# Side-chain replacements in a nanobody against a cupin domain protein

The target is a cupin domain protein from Corynebacterium.

Target sequence: MSTPMNILQVLKDAPPAQPARPRPAVKRLLQGDGANLIVFTFSPGQSLPDHQAAHPIVVQCLSGSLDFGCDGEKVRLEPGTLIHLPDHVVHRVDCPADSEGEAVLLLSMLTGERHP

Starting nanobody, numbered sequentially rather than by an antibody scheme: QVQLVESGGGVVQTGDSLMLSCTVSGHTSSIDGMGWFRQTPRKQREFVAAIISKDGSTIYGNSVKGRFTVSRDNAKNMVYLRMNSLKPEDTAVYFCAVEKLTDEFVSLADFYDYWGQGTQVTVSS

Every structure and binding outcome here is a computed prediction, and nothing was measured.

## Design 1: T102W

In the binder's CDR3 loop, T102 rests against target I38. Does the T102W variant outperform the starting nanobody at binding?

Prediction: No, they are expected to perform alike. Tryptophan lies against target R28 instead of I38, and binder L101 loses contact with target V26. The gain and the losses may cancel. The starting nanobody remains the working design.

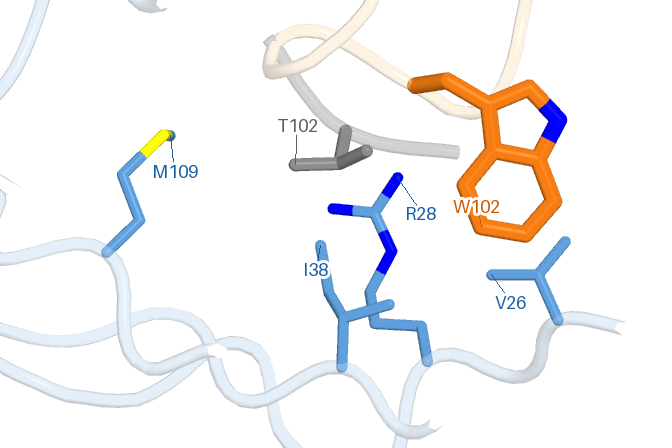
T102W with target V26, R28, I38 and M109, showing the old side chain in gray, the new one in orange and target residues in blue. The close-ups each come from a single predicted structure, whose polar contacts are dashed; only those that persist from model to model count as bonds in the text.

## Design 2: L108N

Binder L108, in CDR3, sits against target P49 and H51. Is binding impaired by L108N?

Prediction: Yes, modelled binding is impaired, so leucine stays. The variant cannot be placed reliably on the target, leaving its contacts unknown. A short, polar amide is probably a poor substitute for leucine against these two rings.

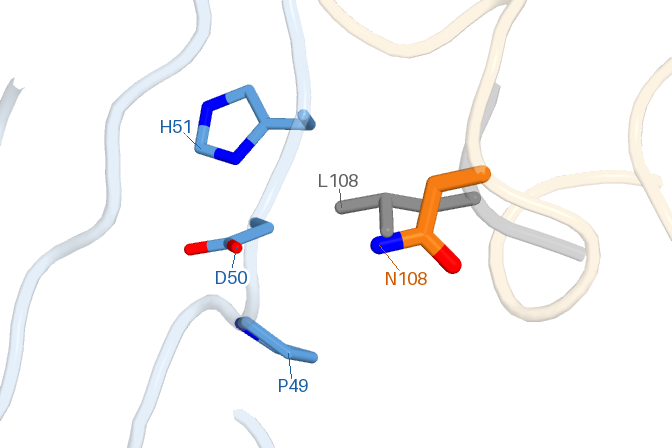
L108N with target P49, D50 and H51.

## Design 3: L108G

Glycine at binder position 108 removes the side chain that meets target P49 and H51. True or false: L108G strengthens binding to the target.

Prediction: False; computed binding gets weaker, and the replacement is dropped. No dependable bound arrangement emerges. Losing leucine's nonpolar surface is a likely cause, and glycine may also loosen the loop.

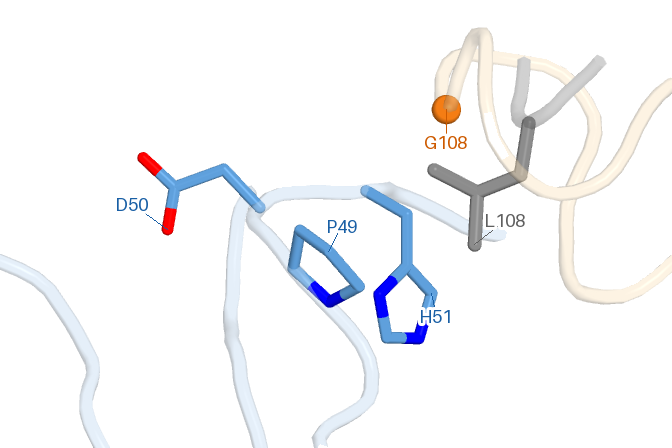
L108G with target P49, D50 and H51.

## Design 4: T58D

In CDR2, binder T58 makes a backbone hydrogen bond to target H88. Would T58D make the nanobody bind any differently from the working design?

Prediction: No, essentially no differently in the model. Aspartate keeps the bond, although binder F105 loses contact with target H51. A bond made by the backbone plausibly depends little on the side chain. Threonine stays.

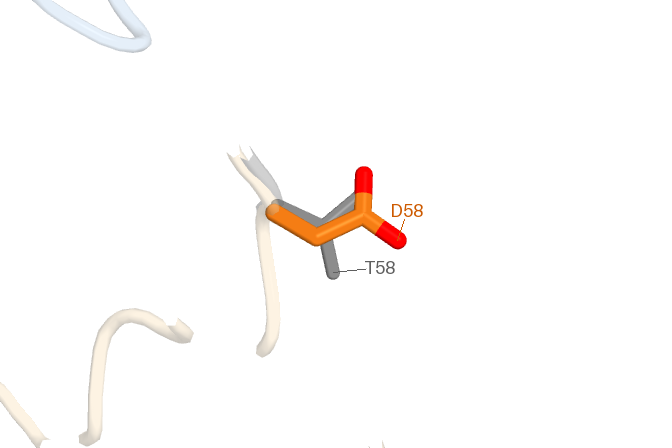
T58D, with no target residue near enough to be drawn.

## Design 5: L101W

Binder L101, in CDR3, touches target V26 and forms a backbone hydrogen bond to target R28. In which direction does binding move with L101W?

Prediction: Neither way; computed binding stays about flat. Tryptophan keeps both interactions but finds no new partner, so its extra bulk seems to add nothing. The replacement is not adopted.

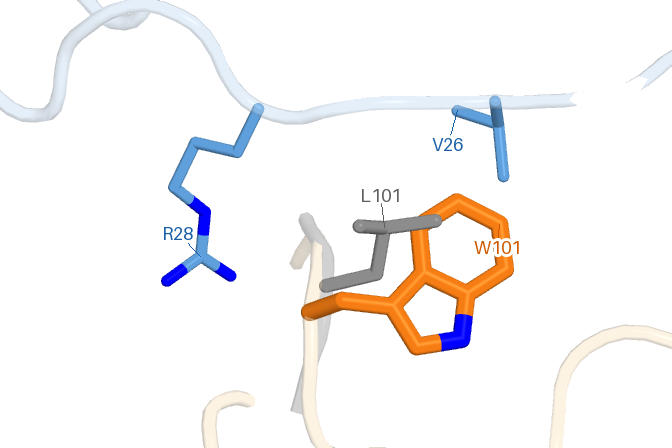
L101W with target V26 and R28.

## Design 6: L108Q

L108Q puts an amide longer than asparagine where the binder's leucine meets target P49 and H51. Does this variant gain or lose affinity compared with the working design?

Prediction: It loses predicted affinity and is set aside. Its placement is too uncertain to reveal contacts. Together with asparagine and glycine, it suggests that this position needs nonpolar surface, for which length alone cannot substitute.

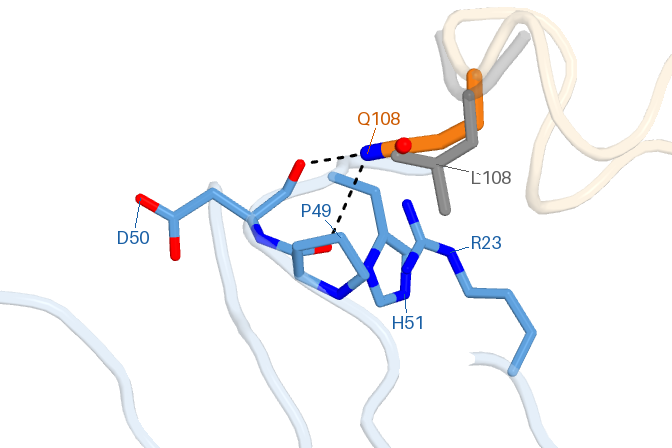
L108Q with target R23, P49, D50 and H51.

## Design 7: E104Y

Binder E104, in CDR3, hydrogen-bonds to target H51 and H91 and lies against target H51, L107 and M109. Does the E104Y variant outperform the working design at binding?

Prediction: Yes, it is predicted to outperform it. Tyrosine keeps those interactions and also packs against target I38, F40, A53, I57 and H91. Next door, binder F105 trades target H51 for V26. The aromatic ring probably fills a largely nonpolar pocket while its hydroxyl satisfies the histidines. E104Y joins the working design.

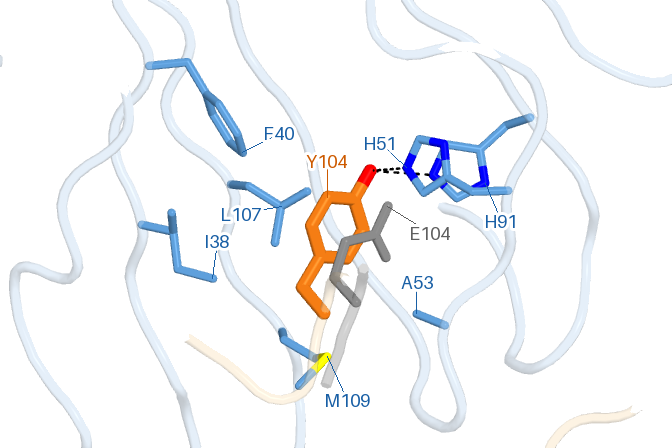
E104Y with target I38, F40, H51, A53, H91, L107 and M109.

## Design 8: S107T

Binder S107, in CDR3, hydrogen-bonds to the backbone of target Q52. Is binding impaired by S107T?

Prediction: Not at all; modelled binding is enhanced. Threonine preserves the bond, and binder I59 gains contact with target H88. The branched side chain may steady the loop, though its own contacts do not explain the gain. The working design becomes E104Y + S107T.

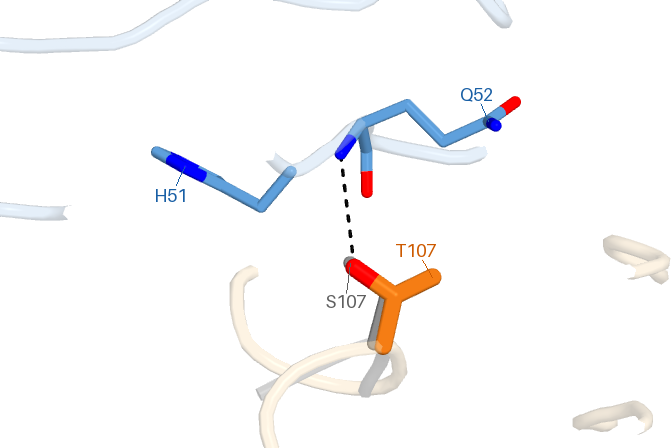
S107T with target H51 and Q52.

## Design 9: Y104F

Binder Y104 occupies the target pocket and hydrogen-bonds to H51 and H91 there. Phenylalanine is the same ring without the hydroxyl. True or false: Y104F strengthens binding.

Prediction: False; binding is expected to weaken. Phenylalanine retains most of the packing but loses both hydrogen bonds and the contact with target I38. The hydroxyl therefore appears to contribute alongside the ring, and tyrosine stays.

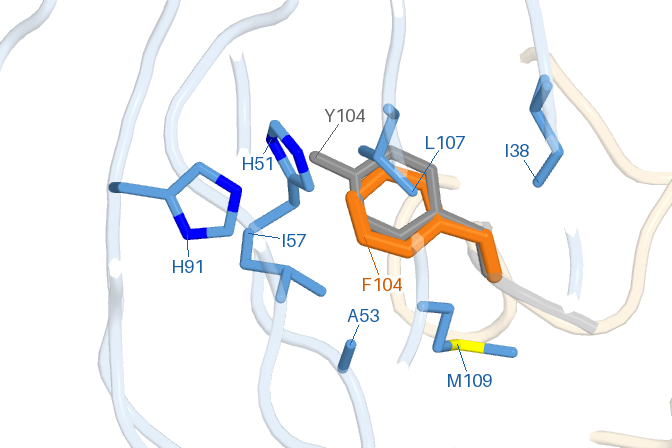
Y104F with target I38, H51, A53, I57, H91, L107 and M109.

## Design 10: F105L

Binder F105, in CDR3, lies on a nonpolar patch formed by target V26, F40 and L48. Would F105L make the nanobody bind any differently from the working design?

Prediction: Yes, far more strongly in the model. Leucine keeps target F40 and L48, while binder F111 takes up the contact with V26. A smaller hydrophobic side chain may let the loop settle better, but the contacts alone do not account for so large a gain. The working design becomes E104Y + F105L + S107T.

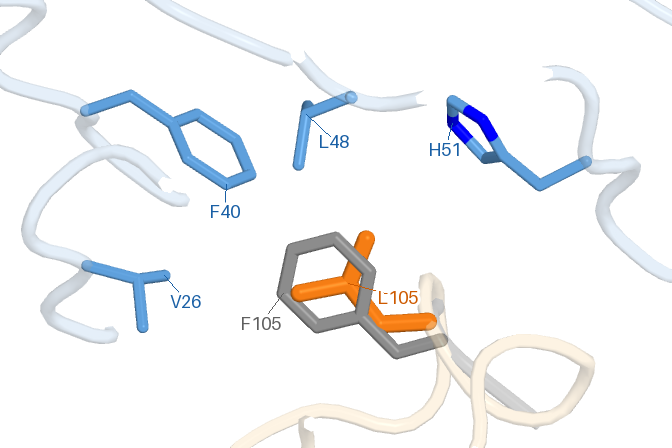
F105L with target V26, F40, L48 and H51.

## Design 11: T107M

Binder T107 holds the backbone of target Q52 through a hydrogen bond. In which direction does binding move with T107M?

Prediction: Computed binding stays roughly level. Methionine gives up the bond and instead lies against target H51 and Q52. Binder L105 gains target V26, while binder I59 loses target H88. New packing may offset the losses, but threonine is retained.

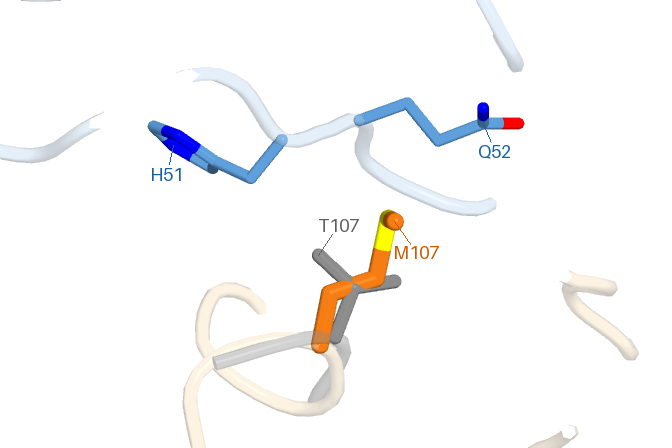
T107M with target H51 and Q52.

## Design 12: D32N

In CDR1, binder D32 forms a salt bridge with target R28. Does the D32N variant gain or lose affinity compared with the working design?

Prediction: Neither; predicted affinity is about the same. Asparagine hydrogen-bonds to R28, suggesting that a neutral polar partner serves this arginine about as well as a charged one. Aspartate stays.

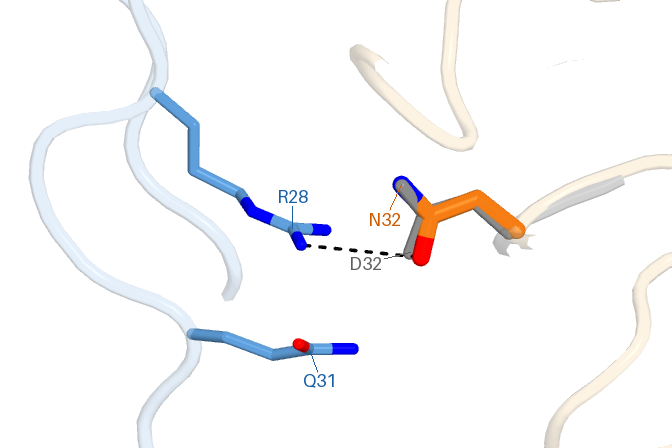
D32N with target R28 and Q31.

## Design 13: L105D

Binder L105 nestles against target F40 and L48. Does the L105D variant outperform the working design at binding?

Prediction: No, it is predicted to underperform by a wide margin. Aspartate only grazes F40 and no longer reaches L48. A carboxylate on this nonpolar patch would probably shed water without finding a compensating partner. Leucine is kept.

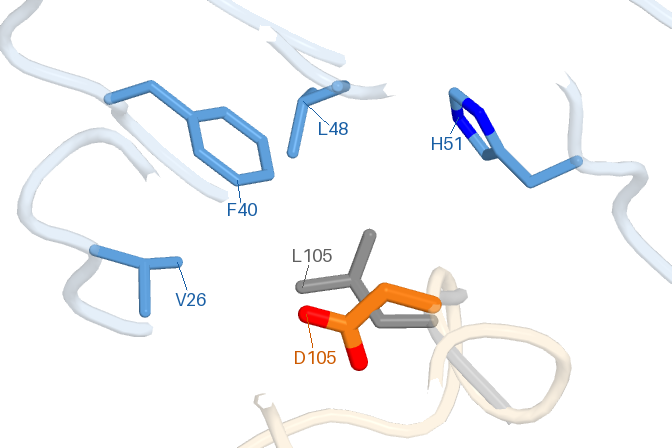
L105D with target V26, F40, L48 and H51.

## Design 14: F111L

Binder F111, in CDR3, spans target R23, V26 and L48. Is binding impaired by F111L?

Prediction: Yes, modelled binding is impaired. Leucine reaches only R23. Binder D103 also loses its hydrogen bond to target N36 and its contact with target M109, while binder T102 gains a backbone hydrogen bond to N36 and binder K54 meets target T111. The larger ring seems necessary to reach V26 and L48 from here, and phenylalanine stays.

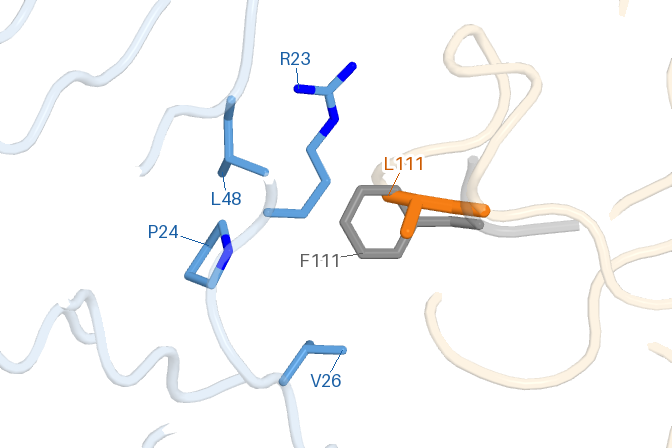
F111L with target R23, P24, V26 and L48.

## Design 15: Y104S

Binder Y104 hydrogen-bonds to target H51 and H91 in a pocket also lined by target I38, F40, A53, I57, L107 and M109. True or false: Y104S strengthens binding.

Prediction: False; computed binding gets much weaker. Serine touches only target L107. It has a hydroxyl but is apparently too short to bring it to the histidines or to fill the pocket. Tyrosine remains.

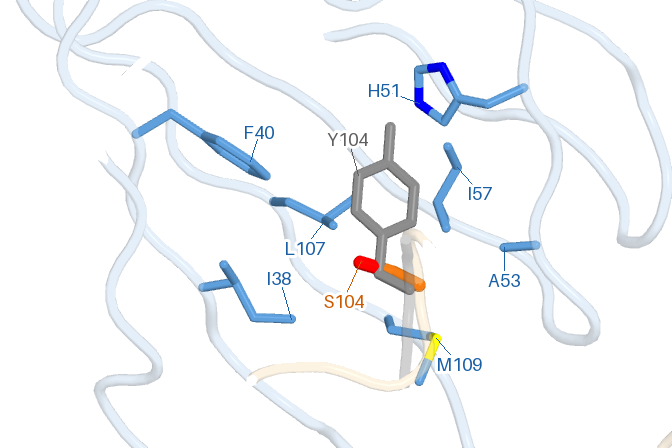
Y104S with target I38, F40, H51, A53, I57, L107 and M109.

## Design 16: L101W added to E104Y + F105L + S107T

In the working design, binder L101 still makes its backbone hydrogen bond to target R28 but no longer touches target V26. Would L101W now make the nanobody bind any differently?

Prediction: Yes, more weakly in the model, so leucine stays. The backbone bond survives, but binder L105 loses contact with target L48. Tryptophan was neutral in the starting nanobody, which suggests that the revised loop accommodates its bulk less readily.

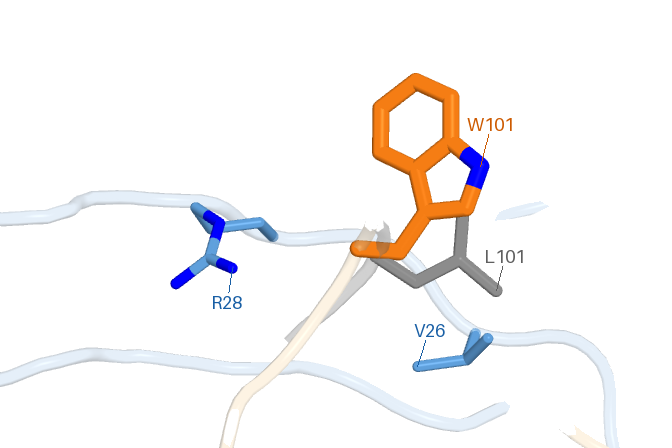
L101W with target V26 and R28.

## Design 17: L108F

L108F puts an aromatic ring where the binder's leucine rests on target P49 and H51. In which direction does binding move?

Prediction: Computed binding moves downward, and the replacement is dropped. Phenylalanine keeps both contacts and adds target L48, and binder L105 gains target V26. However, binder F111 loses L48 and binder I59 loses target H88. The ring may compete with F111 for room, so size seems to matter here as well as nonpolar character.

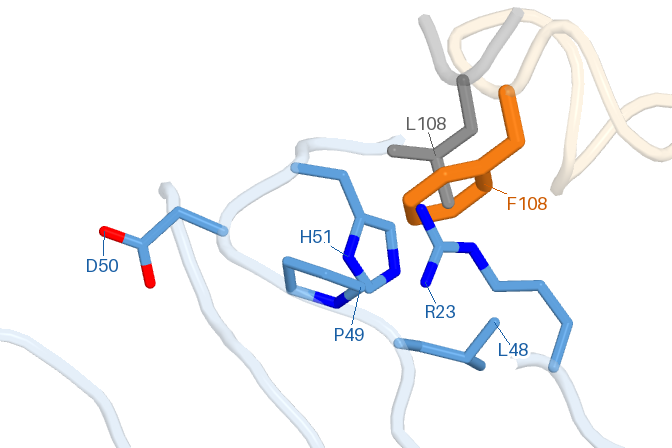
L108F with target R23, L48, P49, D50 and H51.

## The resulting design: E104Y + F105L + S107T

The best design overall carries E104Y + F105L + S107T, all in CDR3. It is predicted to bind far better than the starting nanobody, and its interface is modelled with confidence.

Final sequence: QVQLVESGGGVVQTGDSLMLSCTVSGHTSSIDGMGWFRQTPRKQREFVAAIISKDGSTIYGNSVKGRFTVSRDNAKNMVYLRMNSLKPEDTAVYFCAVEKLTDYLVTLADFYDYWGQGTQVTVSS

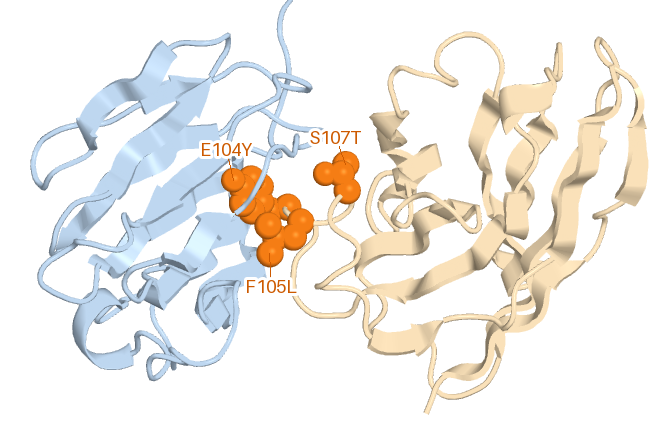
The whole final complex, with the target in pale blue, the binder in pale orange and the side chains of E104Y + F105L + S107T as orange spheres.

## What this target wants from a binder

The predictions favor an interface carried mainly by CDR3. At binder position 104 they favor tyrosine, whose ring fills the target pocket while its hydroxyl reaches target H51 and H91. Around it they favor hydrophobic side chains sized to each site: leucine at 105 against target F40 and L48, leucine at 108 against target P49 and H51, and phenylalanine at 111 across target R23, V26 and L48.

Other binder positions look more permissive. At 107, beside target Q52, threonine is favored over serine, and methionine does about as well as threonine. Position 32 can meet target R28 with aspartate or asparagine, and position 58 keeps its backbone bond to target H88 with threonine or aspartate.

The predictions argue most strongly against aspartate at binder position 105 and serine at 104. They also disfavor removing the hydroxyl at 104, shrinking 111 to leucine, and putting an amide, glycine or phenylalanine at 108. Extra bulk alone brings no predicted benefit: tryptophan is neutral at 102, and at 101 it is neutral or harmful depending on the rest of the loop.